User: The target is Hfq, an RNA-binding protein from Lihuaxuella thermophila.

Target sequence: MKNLQSIFLNQLRTRRTLVTIYLMNGFQFRGVIVGFDTFTLTVQITGGKQQLIYKHAISTIIPAEPVSMGQEPGEG

Starting antibody Fv: VH: QVQLQESGPGLVKPSETLSLTCTVSGYSITSASYWNWIRQPFGKGLEWMGYIDFIGYKQFNPSLKNRVTISRDTSKNQFSLKLSSVTAADTAVYYCARQTLSLRMDYWGQGTTVTVSS VL: DIQMTQSPSSLSASVGDRVTITCRASQDILRGVNWYQQKPGKAPKLLIYYAKNLQSGVPSRFSGSGSGTDYTFTISSLQPEDIATYFCQQTVSALTTFGGGTKLEIK

Predicted structure:
Amino acid sequence: MKNLQSIFLNQLRTRRTLVTIYLMNGFQFRGVIVGFDTFTLTVQITGGKQQLIYKHAISTIIPAEPVSMGQEPGEG
Amino acid sequence: QVQLQESGPGLVKPSETLSLTCTVSGYSITSASYWNWIRQPFGKGLEWMGYIDFIGYKQFNPSLKNRVTISRDTSKNQFSLKLSSVTAADTAVYYCARQTLSLRMDYWGQGTTVTVSS
Amino acid sequence: DIQMTQSPSSLSASVGDRVTITCRASQDILRGVNWYQQKPGKAPKLLIYYAKNLQSGVPSRFSGSGSGTDYTFTISSLQPEDIATYFCQQTVSALTTFGGGTKLEIK
Repeated sequence: MKNLQSIFLNQLRTRRTLVTIYLMNGFQFRGVIVGFDTFTLTVQITGGKQQLIYKHAISTIIPAEPVSMGQEPGEG
Repeated sequence: QVQLQESGPGLVKPSETLSLTCTVSGYSITSASYWNWIRQPFGKGLEWMGYIDFIGYKQFNPSLKNRVTISRDTSKNQFSLKLSSVTAADTAVYYCARQTLSLRMDYWGQGTTVTVSS
Repeated sequence: DIQMTQSPSSLSASVGDRVTITCRASQDILRGVNWYQQKPGKAPKLLIYYAKNLQSGVPSRFSGSGSGTDYTFTISSLQPEDIATYFCQQTVSALTTFGGGTKLEIK
């Protein structure tokens, strides 16, 4: 069974969905997840800049539109 | 059935503090949303003033930063705006609005006109 | 601070026409744009969120598109009830900003 976190993050990455990321300290910022691994996310923000964020610093990731979880593409 | 309603004095004297309250029904202000104030001078565009969010974190328009206070009263399901040291330039229709965590301002109050005059 | 330049500032069109309104952001807003309709004397009403998604209860003649700094709002076939002022809004920043508005009239 696939990890729900990986499915969620990969949908956001491949669709380049704008997200709001809340940090554990209450800070929030918005950007597009462009990559991730076991411990980190890389987020593109406005102005052509990127940030590496450690997953343990994140409280919540909120997409600007719904994420399709576990949906399979049709044949053909 | 989310409804927002602005209330407060329609006339404020120059140099005084404008004070408005938004009463929210059909939805708790401590539920996941941002609670915004927006104003619109007659015949002009919309100016975002600031918000207080569901955990009490605040953000303000930098052009108004030193004059704006936003607060909430969770027991009355209300959030409020204070704008200090007003001038005629602060005459506008003032709106409160809910912004969802998906960033939509989907519910607005009807607006209340505040005139700054002697 | 992200500026939203909306054009045109006013527009006159006939019923049935296709109407196009644009917003240009001062920097990439990552499709974080909403569109609102405001009828005279009324609060704004959300029509389109996150560049292209239609808000519930909004007619399908309204649509949005764009990426980067350039975004477009379209009414596919103008109706008499669409007389209003239309605003874009960027939401990529917590310091949200609105476009200057487009006043739409029926000729």

What is the site like?

Advisor: It spans strands carrying Tyr22, Gln28, Arg30, Val32 and Ile62, and loops carrying Leu18, Thr46, Ala64 and Glu65, so it mixes nonpolar, polar and charged side chains. All structures and effects on binding here come from computational prediction, not laboratory measurement. Numbering is sequential along each chain, and residues without a heavy-chain or light-chain label belong to Hfq. The parent is the best design at each point.

User: What does light-chain p.Leu30Ile do?

Advisor: It is predicted to be neutral, so the parent stays. In CDR-L1, leucine rests against Leu18, Gly31, Val32 and Ile45, while isoleucine keeps only Leu18 and Val32. Nearby, light-chain Gln27 loses its hydrogen bond to the Gly47 backbone, but heavy-chain Leu101 reaches Tyr22 and light-chain Val92 reaches Leu18. These changes may roughly cancel.

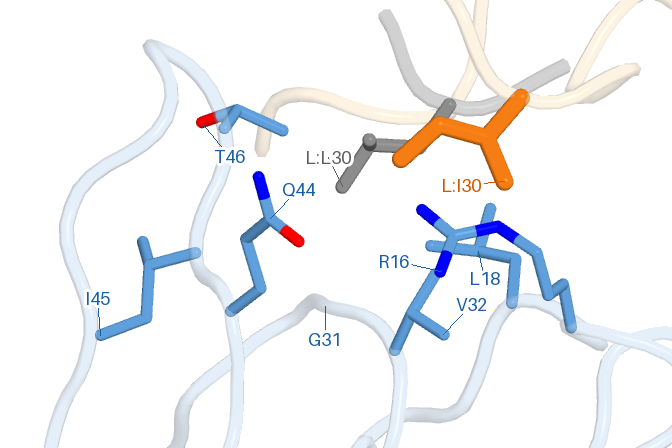
Light-chain p.Leu30Ile near Leu18, Val32 and Ile45, with the old side chain gray, the new one orange and target residues blue. Each close-up shows one of several predicted models, with close polar atoms joined by dashes; the discussion ignores those that don't recur across predictions.

User: And heavy-chain p.Gln59Glu with p.Ser102Pro?

Advisor: The pair is predicted to be strongly deleterious, with no reliable placement on Hfq. Heavy-chain Gln59 in CDR-H2 has no steady contact, while heavy-chain Ser102 in CDR-H3 lies against Ala64. Proline could distort that loop, but the added negative charge may also matter.

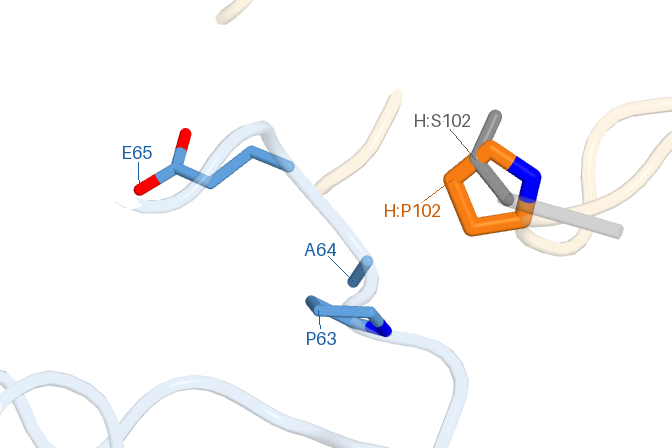
Heavy-chain p.Ser102Pro beside Pro63, Ala64 and Glu65.

User: What about heavy-chain p.Tyr51Arg with p.Leu101Ala?

Advisor: This design is inferior by the score. Heavy-chain Tyr51 in CDR-H2 hydrogen-bonds to Gln28, whereas arginine loses that bond and brings a positive charge close to Arg30. In CDR-H3, alanine still touches Ile62, as leucine does. Repulsion is a plausible cause, though neither replacement is isolated.

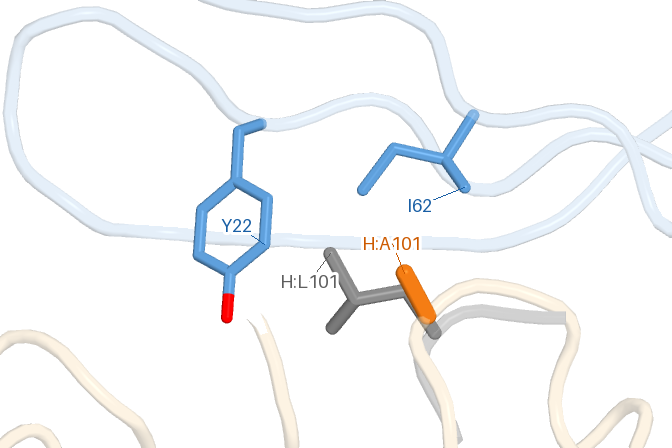
Heavy-chain p.Leu101Ala with Tyr22 and Ile62.

User: How do light-chain p.Asp28Gln, p.Gly32Trp and p.Val92Gln fare together?

Advisor: They are expected to hurt badly, leaving the binding mode uncertain. In the parent, light-chain Asp28 grazes Thr46, light-chain Gly32 grazes Leu18, and light-chain Val92 in CDR-L3 sits against Thr46. All three side chains grow, so crowding is possible, especially where tryptophan replaces glycine.

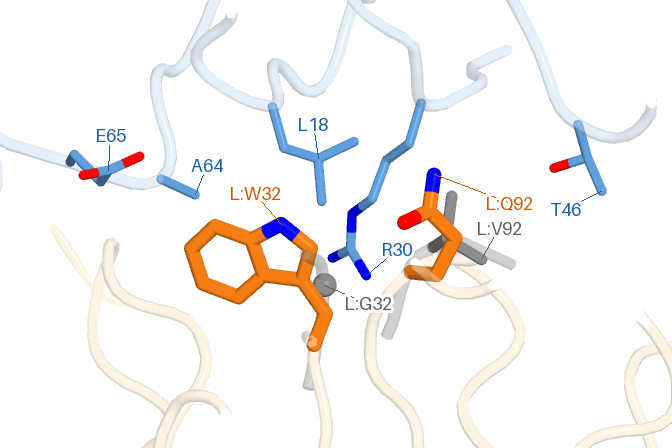
Light-chain p.Val92Gln and p.Gly32Trp around Leu18, Arg30 and Thr46.

User: What happens with light-chain p.Tyr50Arg?

Advisor: It is predicted to destabilize the complex. This CDR-L2 tyrosine covers Thr17, Leu18, Ala64 and Glu65 and hydrogen-bonds to the Leu18 backbone. Arginine forms a salt bridge with Glu65 and bonds to the Ala64 backbone, but abandons Thr17 and Leu18. Heavy-chain Tyr34 also loses Gln28. A broad ring bridging two target loops seems worth more than the charge pair.

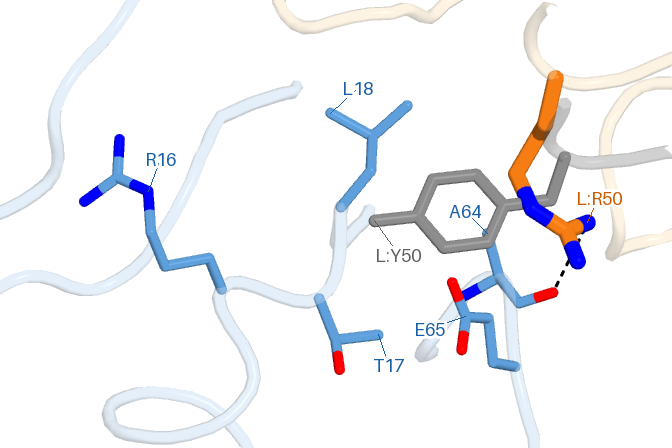
Light-chain p.Tyr50Arg among Thr17, Leu18, Ala64 and Glu65.

User: Consider heavy-chain p.Ser102Thr and p.Leu103Asp with light-chain p.Gly32Lys.

Advisor: The prediction is severely damaging, and no trustworthy arrangement emerges. Heavy-chain Ser102 meets Ala64, and heavy-chain Leu103 lies along Arg30. Aspartate might seem a natural partner for arginine, but it removes nonpolar surface, while lysine adds bulk and charge near Leu18. Their separate effects are unknown.

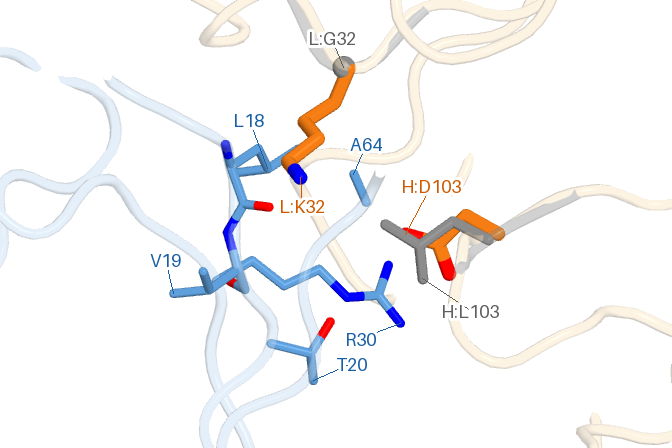
Heavy-chain p.Leu103Asp and light-chain p.Gly32Lys, overlaid on the parent's pose near Leu18, Thr20 and Arg30.

User: And heavy-chain p.Tyr51Met with light-chain p.Asp28Asn?

Advisor: This design is far inferior by the score and cannot be positioned with confidence. Methionine lacks the hydroxyl that bonds to Gln28, and asparagine removes a charge near Thr46. Both designs replacing heavy-chain Tyr51 fall behind, suggesting its bond matters, although each carries another change.

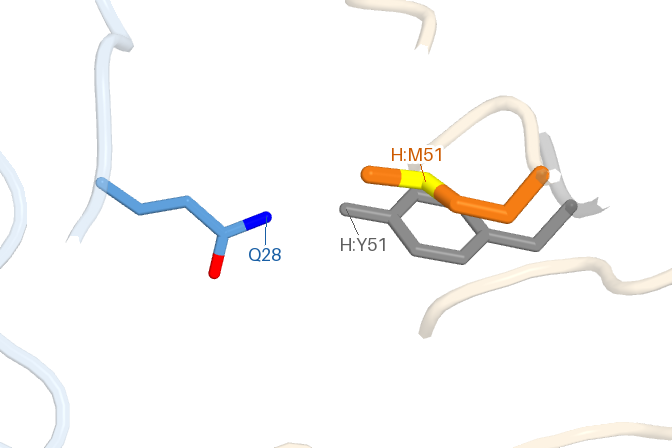
Heavy-chain p.Tyr51Met beside Gln28.

User: What of heavy-chain p.Ser102Ala and p.Leu103Val with light-chain p.Val92Ile?

Advisor: They are predicted to destabilize the complex greatly, leaving its geometry unresolved. The original residues touch Ala64, Arg30 and Thr46, respectively. Each replacement is chemically mild, so the contacts do not readily explain so large a drop.

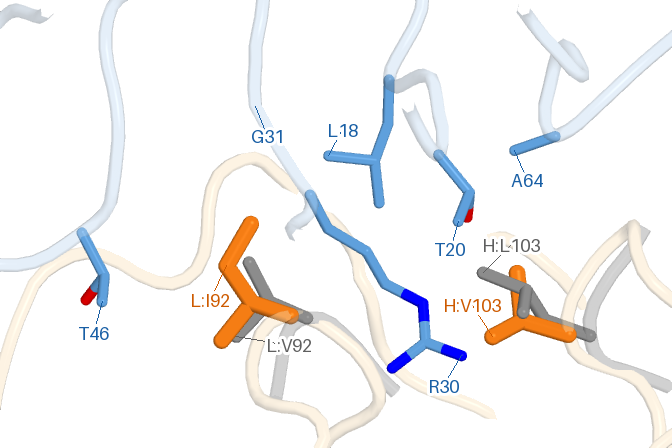
Light-chain p.Val92Ile and heavy-chain p.Leu103Val near Leu18, Arg30 and Thr46.

User: How about heavy-chain p.Tyr57Arg and p.Ser102Thr with light-chain p.Asn53Tyr?

Advisor: The combination is predicted to be beneficial and becomes the parent. In CDR-H2, heavy-chain Arg57 leans on Tyr22, where tyrosine only brushed Phe27 and Gln28. In CDR-L2, light-chain Tyr53 keeps asparagine's hydrogen bond to Glu65 and adds packing against it. Heavy-chain Thr102 only skims Pro63 and Ala64. The added packing may outweigh two losses, the light-chain Lys52 salt bridge to Glu65 and the light-chain Tyr50 contact with Thr17.

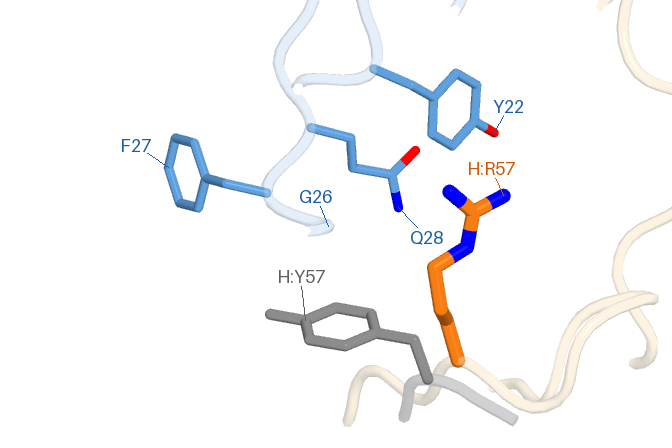
Heavy-chain p.Tyr57Arg with Tyr22, Gly26, Phe27 and Gln28.

User: What does heavy-chain p.Arg57Ser do from there?

Advisor: It is predicted to be tolerated, with no clear change, so arginine stays. Serine gives up Tyr22 and hardly reaches Gly26. That suggests the arginine contact contributes little, and the preceding gain may owe more to the other replacements.

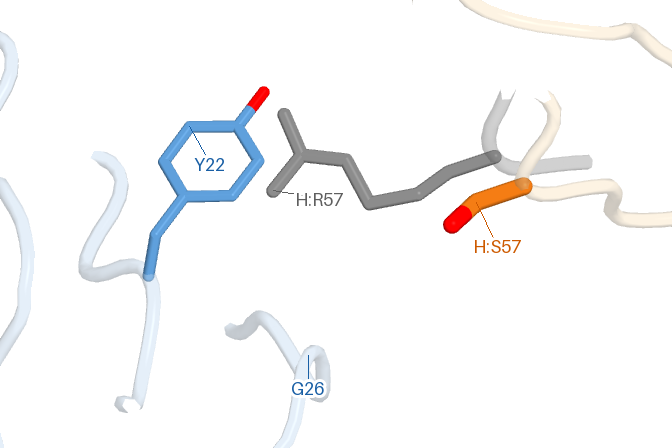
Heavy-chain p.Arg57Ser near Tyr22 and Gly26.

User: And heavy-chain p.Leu103Phe with light-chain p.Val92Tyr?

Advisor: A large deleterious effect is predicted, with no dependable docking. Aromatic rings replace aliphatic side chains that meet Arg30 and Thr46, and either might be a poor fit.

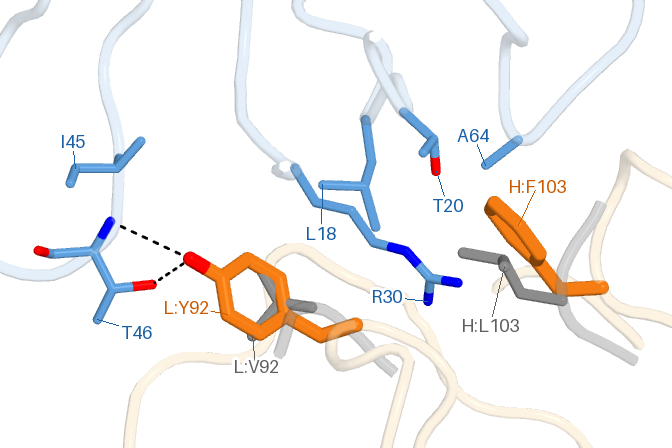
Light-chain p.Val92Tyr and heavy-chain p.Leu103Phe around Leu18, Arg30 and Thr46.

User: What about heavy-chain p.Leu103Val with light-chain p.Arg31Tyr?

Advisor: These are expected to hurt severely, and the pose becomes uncertain. Valine has less reach toward Arg30 than leucine. Light-chain Arg31 in CDR-L1 hydrogen-bonds to the backbone of Arg15 and Arg16, which tyrosine is unlikely to reproduce. Either loss could be responsible.

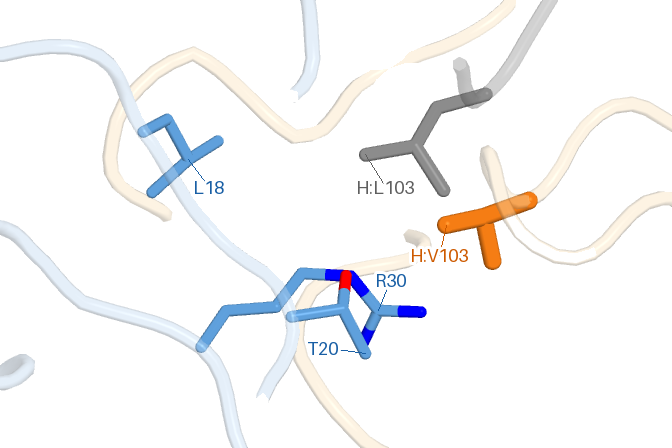
Heavy-chain p.Leu103Val beside Leu18, Thr20 and Arg30.

User: How do light-chain p.Thr91Asp and p.Val92Phe fare?

Advisor: By the score they are far inferior, without a credible bound arrangement. Light-chain Thr91 bonds to Arg30 through its own backbone, so a new side chain need not strengthen that link. Aspartate's charge or phenylalanine's bulk near Thr46 could instead displace CDR-L3.

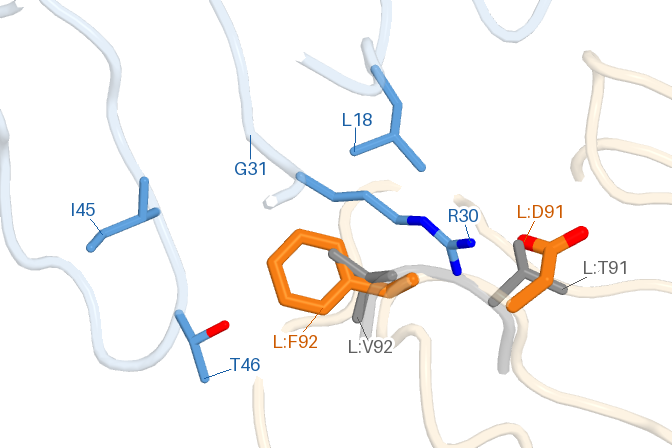
Light-chain p.Val92Phe and p.Thr91Asp near Leu18, Arg30 and Thr46.

User: Consider heavy-chain p.Tyr34Phe and p.Arg57Tyr with light-chain p.Tyr53Asn.

Advisor: This set is predicted to be damaging. In CDR-H1, phenylalanine touches Tyr22 but cannot make tyrosine's hydrogen bonds to Tyr22 and Gln28. The other two replacements restore starting residues: heavy-chain Tyr57 meets Phe27 instead of Tyr22, and light-chain Asn53 keeps the bond to Glu65 without the packing. The light-chain Lys52 salt bridge returns, but apparently does not compensate. The missing hydroxyl cannot be blamed alone.

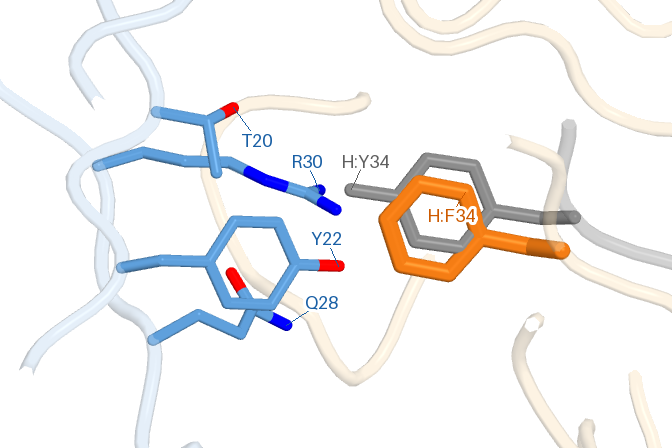
Heavy-chain p.Tyr34Phe with Tyr22, Gln28 and Arg30.

User: What does light-chain p.Leu30Tyr do?

Advisor: It is predicted to stabilize the complex and is carried forward. Tyrosine keeps leucine's contacts with Leu18 and Val32, drops Gly31, and adds hydrogen bonds to Gln44 and the Ile45 backbone. Light-chain Ser93 loses its backbone bond to Arg30. A ring with a polar tip seems to suit this nonpolar patch and its polar rim.

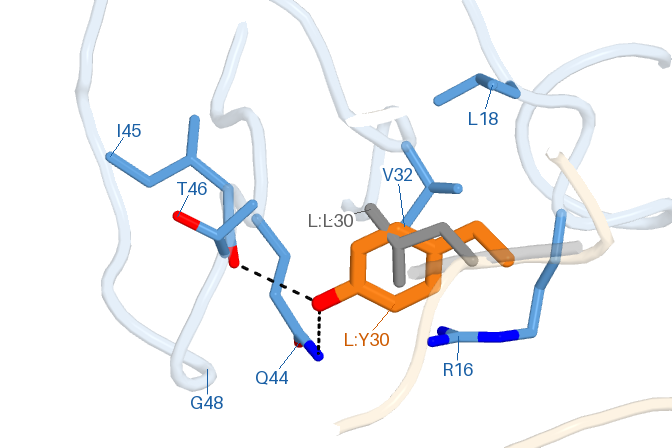
Light-chain p.Leu30Tyr among Leu18, Val32, Gln44 and Ile45.

User: And heavy-chain p.Leu103Met with light-chain p.Tyr30Arg?

Advisor: The pair is predicted to be highly deleterious, with no convincing placement. Methionine puts a more flexible chain against Arg30, and arginine substitutes a charge for the ring that covers Leu18 and Val32 and bonds to Gln44 and Ile45. This design cannot separate the two effects.

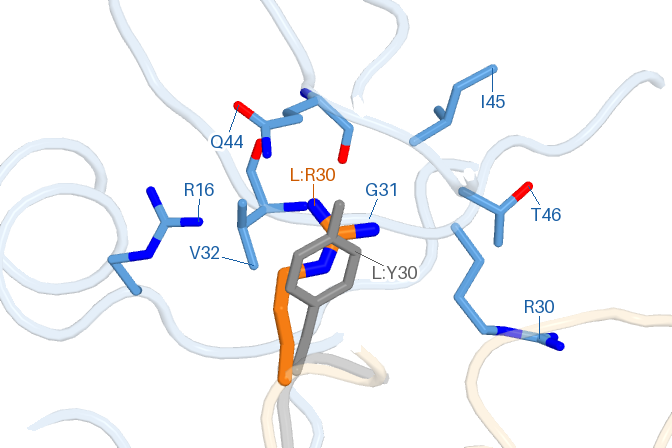
Light-chain p.Tyr30Arg, overlaid on the parent's pose near Val32, Gln44 and Ile45.

User: What about light-chain p.Val92Ala with p.Ala94Leu?

Advisor: Together they are predicted to be advantageous, giving a new parent. In CDR-L3, light-chain Ala92 retains valine's contacts with Leu18 and Thr46 and adds a backbone hydrogen bond to Thr46. Light-chain Leu94 lies against Gln28 and Arg30, where alanine only brushed Arg30. Light-chain Ser93 regains its Arg30 bond, while light-chain Tyr30 trades its Ile45 bond for contact with Thr46. Shrinking one side chain may let the loop settle closer while enlarging the other fills space, but neither is tested alone.

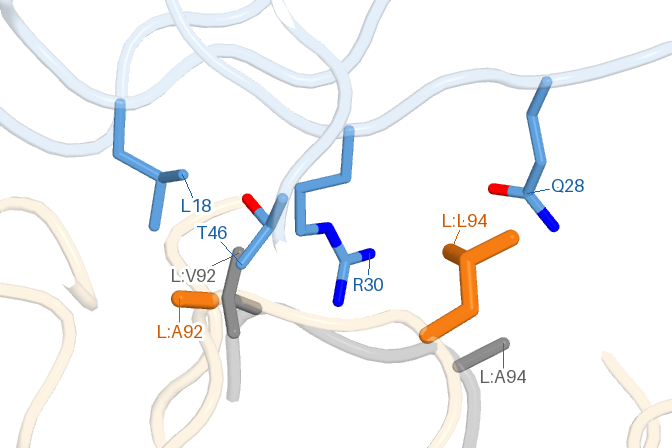
Light-chain p.Val92Ala and p.Ala94Leu with Leu18, Gln28, Arg30 and Thr46.

User: And light-chain p.Tyr30Arg by itself?

Advisor: It is expected to hurt greatly, and the binding mode is again unresolved. The parent's tyrosine rests on Leu18, Val32 and Thr46. Since leucine, isoleucine and tyrosine are all accommodated here, a charge on this largely nonpolar patch is the likely problem. It could also account for the earlier drop with heavy-chain p.Leu103Met.

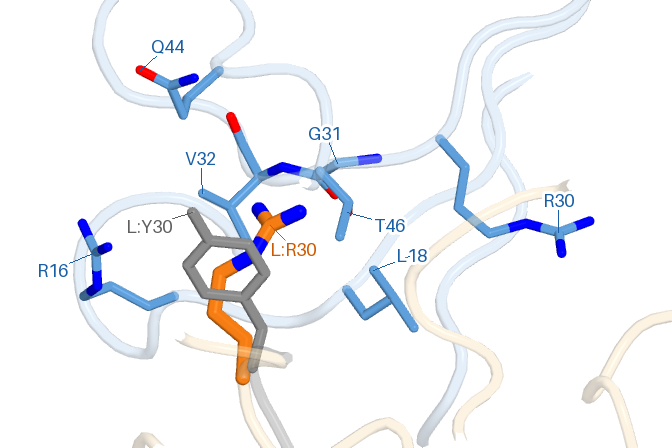
Light-chain p.Tyr30Arg, overlaid on the parent's pose near Leu18, Val32 and Thr46.

User: Which design is best overall, and what does Hfq want from a binder?

Advisor: The best combines heavy-chain p.Tyr57Arg and p.Ser102Thr with light-chain p.Leu30Tyr, p.Asn53Tyr, p.Val92Ala and p.Ala94Leu. It is far superior to the start by the score, with a confidently predicted interface.

Final sequence: VH: QVQLQESGPGLVKPSETLSLTCTVSGYSITSASYWNWIRQPFGKGLEWMGYIDFIGRKQFNPSLKNRVTISRDTSKNQFSLKLSSVTAADTAVYYCARQTLTLRMDYWGQGTTVTVSS VL: DIQMTQSPSSLSASVGDRVTITCRASQDIYRGVNWYQQKPGKAPKLLIYYAKYLQSGVPSRFSGSGSGTDYTFTISSLQPEDIATYFCQQTASLLTTFGGGTKLEIK

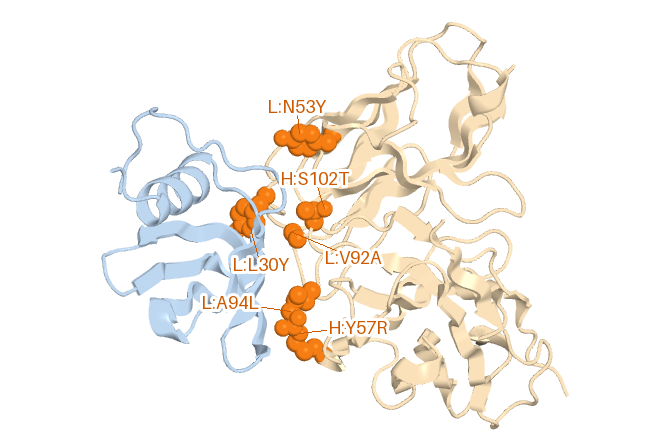
The whole final complex, with Hfq pale blue, the antibody pale orange and side chains that differ from the start as orange spheres.

The predictions favor tyrosine at light-chain position 30, over Leu18 and Val32, and at light-chain position 50, spanning Leu18, Ala64 and Glu65. Arginine at either is disfavored, even where it gains a salt bridge.

Support for the rest comes from combined replacements. It favors keeping heavy-chain Tyr34 and Tyr51 for hydrogen bonds around Gln28, heavy-chain Leu103 against Arg30, and light-chain Arg31 at the Arg15 and Arg16 backbone. It also favors light-chain Tyr53 against Glu65, a small residue at light-chain position 92 beside Thr46, and leucine at light-chain position 94 over Gln28 and Arg30. Heavy-chain position 57 appears more permissive. The same evidence argues for avoiding bulk at light-chain positions 32 and 92, and added positive charge near Arg30.